Interviewer: The target is a TLDc domain-containing protein from Methylomonas: MPAQAAIIVGGSSLLTETYLSQLENQLGEGPIALTNIFTKSPGATSVDFHNAVDNKGRTFVVMQAAEDNGNTAVIGGYNPESWNSVAHTNPTQQSSFLFNLSNSQFFLQFGAYITLNQSSYGPSFGSGYDIFVDSSLNNGYSYLATYTNTSSGNSIIDGSHYNGVNVSYGAMEVFTISQVPVPGAAWLFGSAILGLLGLKRRG

The starting nanobody, numbered sequentially along its chain, is: QVQLVESGGGLVQAGGSLRLSCAASGITSPLDIMAWYRQDPGKQRALVARITPFGATVYDDSVKGRFTISRDNAKNTVHLQMNSLKPEDTAVYYCNAKDLFRSADYWGQGTQVTVSS

Backbone model:
């Protein structure tokens, strides 16, 4: 039997089956389940974001983003550590990445500085800031630095600007991530338990 | 109104050092990212170094290990220590500062750095 597709608990307006497959493949941990722990509502702020997501473990952040020139994309990032309301995070392992799902692009971590965690910032990544989200959760900035091996300053949305770009944000969703056993593994596990019970009866 | 004023440029022999400084005035809220760019004749401005209010830095590969960006948040100043200068570092250097909450981007007038062989 083929592996089951990733599962979303709590729904999503941004993640299609194709986008889920891209995230699952990039993460490389086999089947995953995503649990929606934050969906931006009108008037939500960075404090609301942090109240919902701080200390919840690793996450995907997924956002609808637009530049002034009309270019749009579904973008975001993988934070392998918990969000918190303390300053910056520099993880000991380099496993964070950003993505533009609309263009099927993934941006690997090349620098150590991954997140901005202060309560006055929304979900923000990198030293450029590669993705910056302000306290309103509606505006920010993109200048790829931590998540590129160049210093060109391209935005995560269109890749062409030398000084980065201002960004406006629409829908915004945050998911925690857990592994799901492959269906064949689940059957083998169950069969082992039943086999063990049968062995007890041979006595 | 916001003004950025550069200083510290000039003529220096290869292997020497210069320290560029940039002071911001007329600001009504804290500046966020501050940076140094360079411009060669006929080319676009290119990043040399940038620094966040929290001290995180990005450098162009050609200057890593030779140049150091620093800032003083209380004085709204940014500096570029340029060591082991090479003739190819010759350019006009521009100070840049951003107010990300107002979507404002400020530039200085530029200061010439000339490195003779």
């Amino acid at each position: 039997m083929p592996a089951q597709a990733a599962i979303i608990v709590g729904g999503s307006s941004l993640l299609t089956e194709t986008y889920l497959s891209q995230l699952e493949n990039q993460l490389g941990e086999g089947p995953i389940a995503l649990t929606n722990i934050f969906t931006k509502s009108p008037g939500a702020t960075s404090v609301d974001f942090h109240n919902a997501v701080d200390n919840k473990g690793r996450t995907f952040v997924v956002m609808q983003a637009a530049e002034d020139n009309g270019n749009t994309a579904v973008i975001g990032g993988y934070n392998p550590e918990s969000w918190n309301s303390v300053a910056h995070t520099n993880p000991t392992q380099q496993s964070s990445f950003l993505f533009n799902l609309s263009n099927s692009q993934f941006f690997l971590q090349f620098g150590a500085y991954i997140t901005l965690n202060q309560s006055s910032y929304g979900p923000s990544f990198g030293s450029g800031y590669d993705i910056f989200v302000d306290s309103s959760l509606n505006n920010g900035y993109s200048y790829l630095a931590t998540y590129t091996n160049t210093s060109s300053g391209n935005s995560i949305i269109d890749g062409s600007h030398y000084n980065g770009v201002n960004v406006s944000y629409g829908a915004m969703e945050v998911f925690t991530i857990s592994q799901v056993p492959v269906p064949g593994a689940a059957w083998l596990f169950g069969s082992a338990i039943l086999g063990l019970l049968g062995l007890k009866r041979r006595g | 109104q916001v003004q950025l004023v550069e200083s510290g440029g000039g003529l220096v022999q290869a292997g020497g050092s210069l320290r560029l400084s940039c002071a911001a005035s007329g600001i009504t809220s804290p500046l966020d990212i501050m940076a140094w760019y360079r411009q060669d004749p006929g080319k676009q401005r290119a990043l040399v170094a940038r620094i966040t209010p929290f001290g995180a830095t990005v450098y162009d590969d050609s200057v890593k290990g030779r140049f150091t960006i620093s800032r003083d948040n209380a004085k709204n100043t940014v500096h570029l220590q340029m060591n082991s200068l090479k003739p190819e570092d010759t350019a006009v250097y521009y100070c840049n500062a951003k107010d990300l909450f107002r979507s404002a981007d400020y530039w200085g007038q530029g200061t010439q750095v000339t490195v003779s062989s």

Designer: All structures and binding effects here are computed predictions, not laboratory measurements.

Interviewer: What comes of mutating the binder's Phe54 to Glu in CDR2 and Ser103 to Gly in CDR3?

Designer: This mutant is expected to be a much stronger binder and becomes the incumbent, the design to build on. Phe54 rests against target His88, Gln118 and Tyr121, whereas Glu hydrogen-bonds to Gln118, Tyr121 and Tyr129, and the binder's Asp32 leaves that last tyrosine. Gly103 makes a backbone hydrogen bond to target Asn166, which Ser only grazes. The new bonds probably help, but neither mutation can be credited alone.

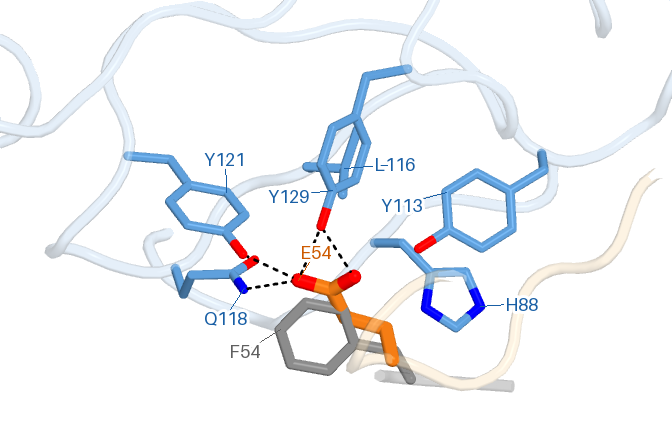
Phe54 to Glu, with the old side chain gray, the new one orange, and target residues including Gln118, Tyr121 and Tyr129 blue. Here and below, any dashes link polar atoms that lie close in one sampled model; the description keeps to bonds found in a majority of the models.

Interviewer: And Glu54 to Thr?

Designer: A far weaker binder is expected, so Glu stays. No reliable binding arrangement emerges; Thr is presumably too short to reproduce Glu's three hydrogen bonds.

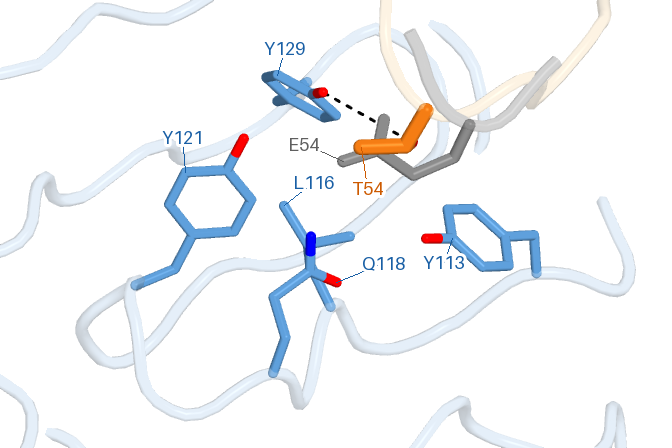
Glu54 to Thr beside target Gln118, Tyr121 and Tyr129.

Interviewer: What about Arg50 to Lys, also in CDR2?

Designer: It is expected to be a stronger binder and is carried forward. Like Arg, Lys hydrogen-bonds to the target's Gly128 backbone and Tyr141 and lies against Tyr143. The binder's Val58 gains contact with target Ser127 and Ala145, so perhaps the slimmer cation lets CDR2 settle closer.

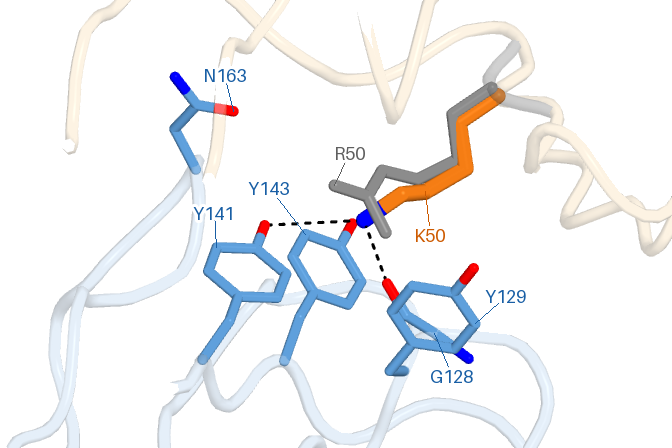
Arg50 to Lys with target Gly128, Tyr141 and Tyr143.

Interviewer: How does Glu54 to Ser fare with Val58 to Leu?

Designer: That pair is expected to make a much weaker binder and is dropped. Ser loses Glu's hydrogen bonds and merely brushes target His88 and Tyr113, while Leu keeps target Ala145 but loses Ser127. The binder's Ile33 and Lys50 also let go of target Tyr141.

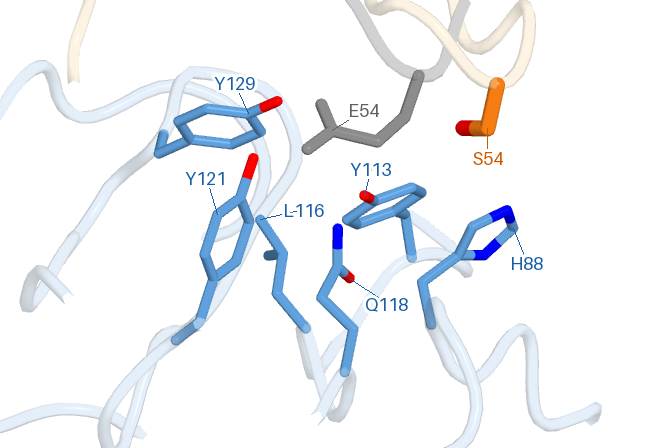
Glu54 to Ser amid target His88, Tyr113, Gln118, Tyr121 and Tyr129.

Interviewer: And Glu54 to Val with Val58 to Tyr?

Designer: The incumbent stays, as this is expected to be a far weaker binder. Its placement is uncertain. Val's side chain cannot hydrogen-bond, and Tyr may crowd target Ser127 and Ala145, but their effects cannot be separated.

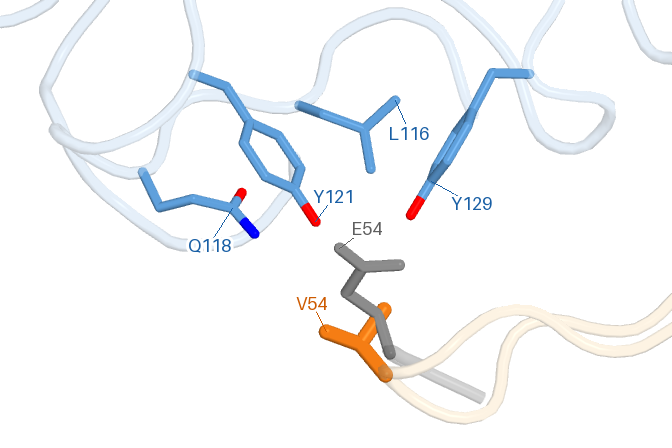
Glu54 to Val, overlaid on the earlier design's pose, with target Gln118, Tyr121 and Tyr129.

Interviewer: What does Lys50 to Thr do?

Designer: It is expected to give a much weaker binder, with no dependable pose. Lys stays; Thr lacks its charge and probably cannot reach the target's Gly128 backbone.

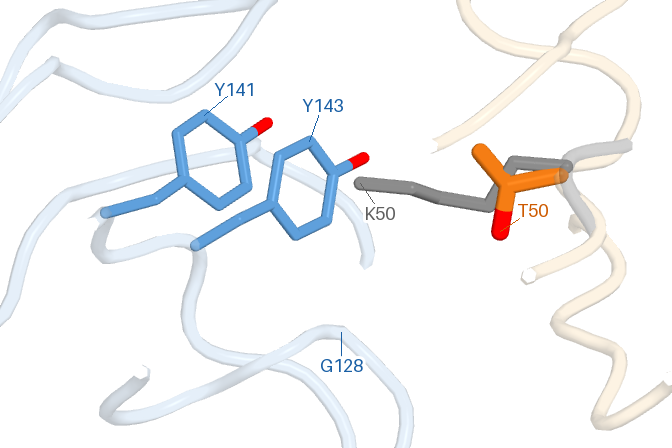
Lys50 to Thr, superimposed on the earlier design's pose, near target Gly128, Tyr141 and Tyr143.

Interviewer: How about Thr52 to Tyr in CDR2?

Designer: The expectation is a far weaker binder, so Thr remains. It sits against target Tyr129, where a large ring may not fit, though the mutant's geometry is too uncertain to confirm that.

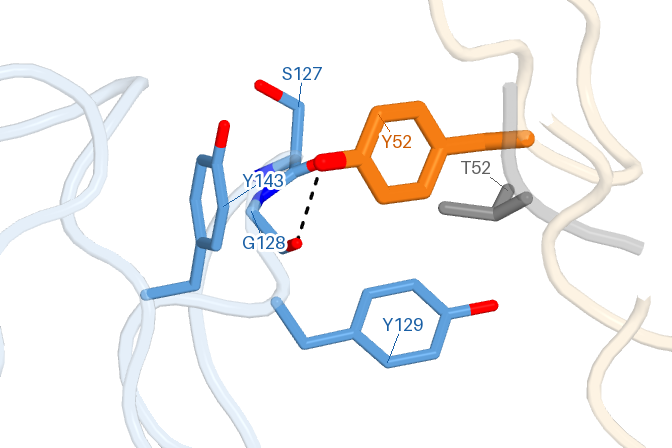
Thr52 to Tyr alongside target Ser127, Gly128, Tyr129 and Tyr143.

Interviewer: In CDR3, what follows from Asp105 to Ile?

Designer: This mutant is expected to be a much weaker binder and is set aside. Asp hydrogen-bonds to target Asn163, which a hydrocarbon side chain cannot do, and no convincing complex emerges with Ile.

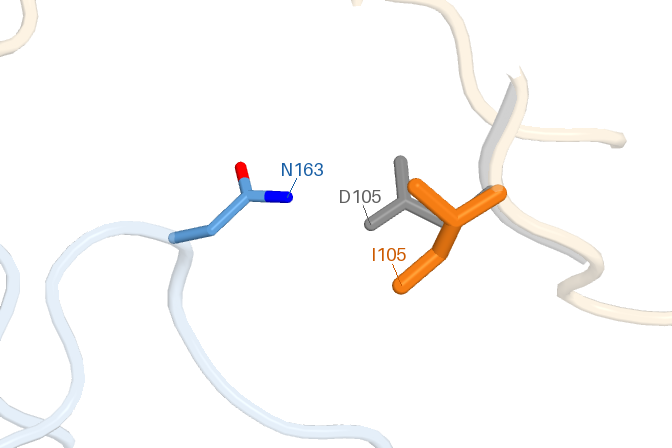
Asp105 to Ile, laid over the earlier design's pose, beside target Asn163.

Interviewer: And Pro53 to Ile in CDR2?

Designer: Expected to be a stronger binder, it becomes the incumbent. Pro only skims target Tyr129, and Ile just brushes Tyr121 and Tyr129, while the binder's Lys50 gains packing against target Gly128. These small shifts hardly explain the gain; removing proline's backbone constraint might help.

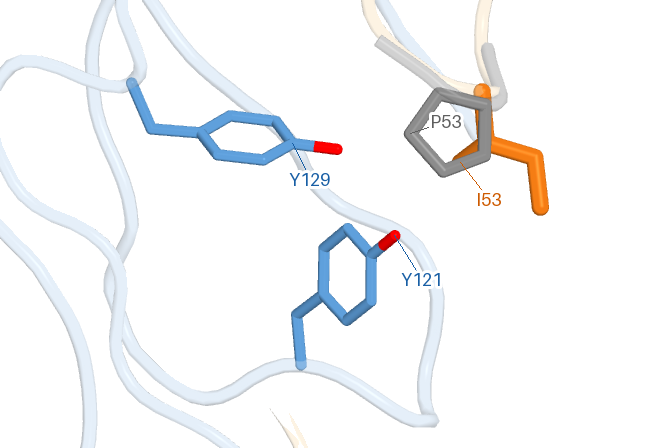
Pro53 to Ile near target Tyr121 and Tyr129.

Interviewer: What about Asp105 to Val?

Designer: A weaker binder is expected, and Asp is kept. Its hydrogen bond to target Asn163 gives way to a glancing touch. Together with Ile105, this suggests the position needs a hydrogen-bonding group.

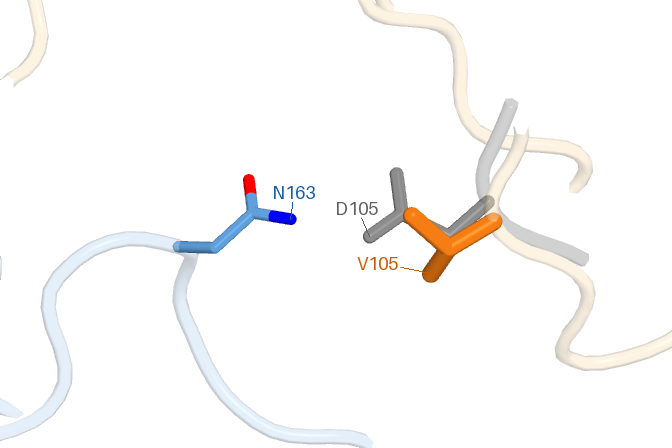
Asp105 to Val next to target Asn163.

Interviewer: How do Glu54 to Trp and Ala56 to Leu do together in CDR2?

Designer: They are expected to yield a weaker binder, so neither is kept. Trp covers target Leu116, Gln118, Tyr121 and Tyr129 without Glu's hydrogen bonds, and Leu meets target Tyr113 and Ser127 as Ala does. The binder's Asp60 also loses its bond to target Ser151. Packing seems an incomplete substitute for polar bonds, though either mutation could contribute.

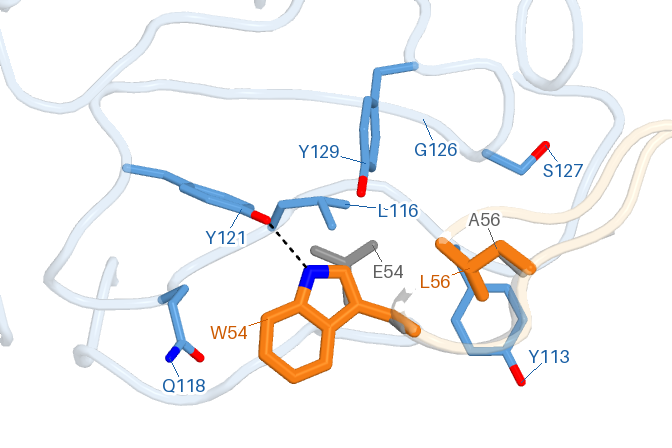
Glu54 to Trp and Ala56 to Leu among target Tyr113, Gln118, Tyr121, Ser127 and Tyr129.

Interviewer: And Lys50 to Ser?

Designer: Lys stays, because this is expected to be a far weaker binder. It cannot be placed reliably. Like Thr, Ser is short and neutral, and probably forfeits the contacts with target Gly128 and Tyr143.

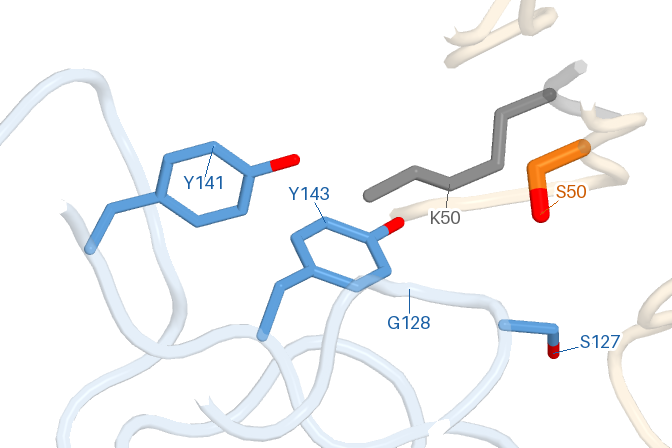
Lys50 to Ser with target Ser127, Gly128, Tyr141 and Tyr143.

Interviewer: What happens with Gly103 to Asp?

Designer: It is expected to be a weaker binder, leaving Gly in place. Asp still hydrogen-bonds to target Asn166 and adds packing there, but brings its negative charge near target Asp68. Repulsion plausibly outweighs the added contact.

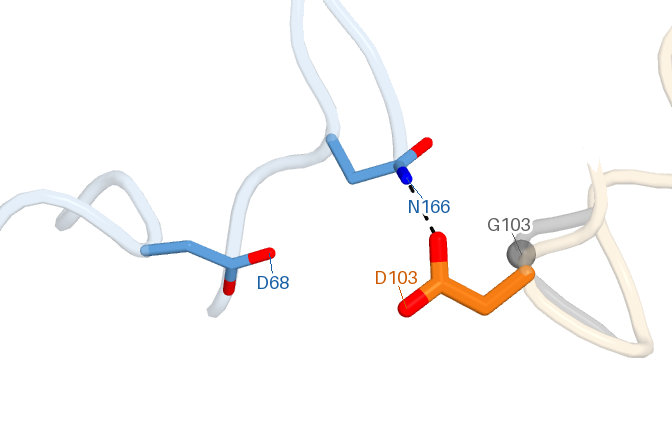
Gly103 to Asp near target Asp68 and Asn166.

Interviewer: And Ala56 to Val with Leu100 to Met?

Designer: A much weaker binder is expected, and both are discarded. Ala56 lies against target Tyr113 and Ser127, and CDR3's Leu100 nestles among target Tyr129, Phe132 and Tyr141. Either replacement could spoil a close fit, but without a trustworthy pose the cause stays open.

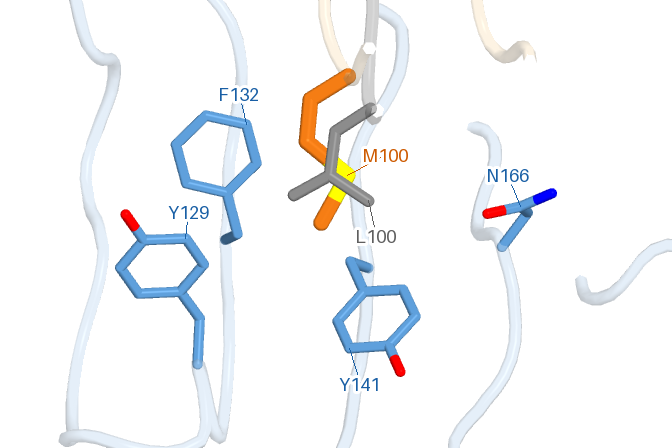
Leu100 to Met among target Tyr129, Phe132 and Tyr141.

Interviewer: What of Lys98 to Arg in CDR3?

Designer: That mutant is expected to be a far weaker binder, so Lys remains. Lys leans on target Tyr141 and hydrogen-bonds to the Asn163 backbone. Arg keeps the charge but yields no settled arrangement; its broad guanidinium group may not fit.

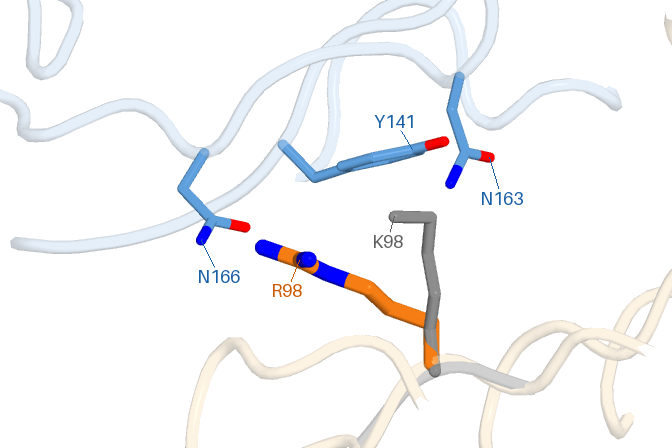
Lys98 to Arg, overlaid on the earlier design's pose, with target Tyr141, Asn163 and Asn166.

Interviewer: Where does that leave the design?

Designer: The best overall carries Arg50 to Lys, Pro53 to Ile, Phe54 to Glu and Ser103 to Gly. It is expected to be a much stronger binder than the start, with a confidently predicted interface: QVQLVESGGGLVQAGGSLRLSCAASGITSPLDIMAWYRQDPGKQRALVAKITIEGATVYDDSVKGRFTISRDNAKNTVHLQMNSLKPEDTAVYYCNAKDLFRGADYWGQGTQVTVSS

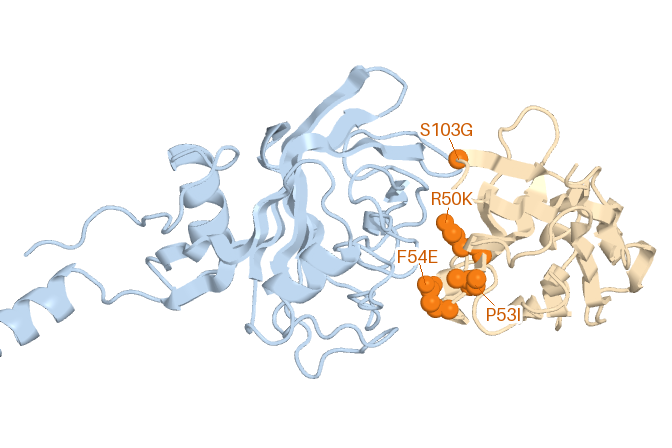
The whole final complex, with the target pale blue, the binder pale orange and side chains that differ from the start as orange spheres.

Interviewer: What does this target want from a binder?

Designer: The predictions favor well-placed hydrogen bonds across a tyrosine-rich surface. In CDR2, that means a long polar Glu54 reaching target Gln118, Tyr121 and Tyr129, a slender Lys50 reaching the target's Gly128 backbone, a compact Thr52, and Ile over Pro at 53. In CDR3, they favor Lys98 and Asp105 bonding to target Asn163, and Gly103 beside target Asn166. The binder's Ile33 and Leu100 supply hydrophobic contact with the target's rings, while framework Tyr37 and Trp107 meet target Tyr162.

They disfavor short side chains at binder positions 50 and 54, Tyr at 52, Arg at 98, negative charge at 103 and hydrophobic residues at 105. Enlarging Ala56 or Val58, or replacing Leu100, looks unpromising too, though that evidence comes only from paired mutations.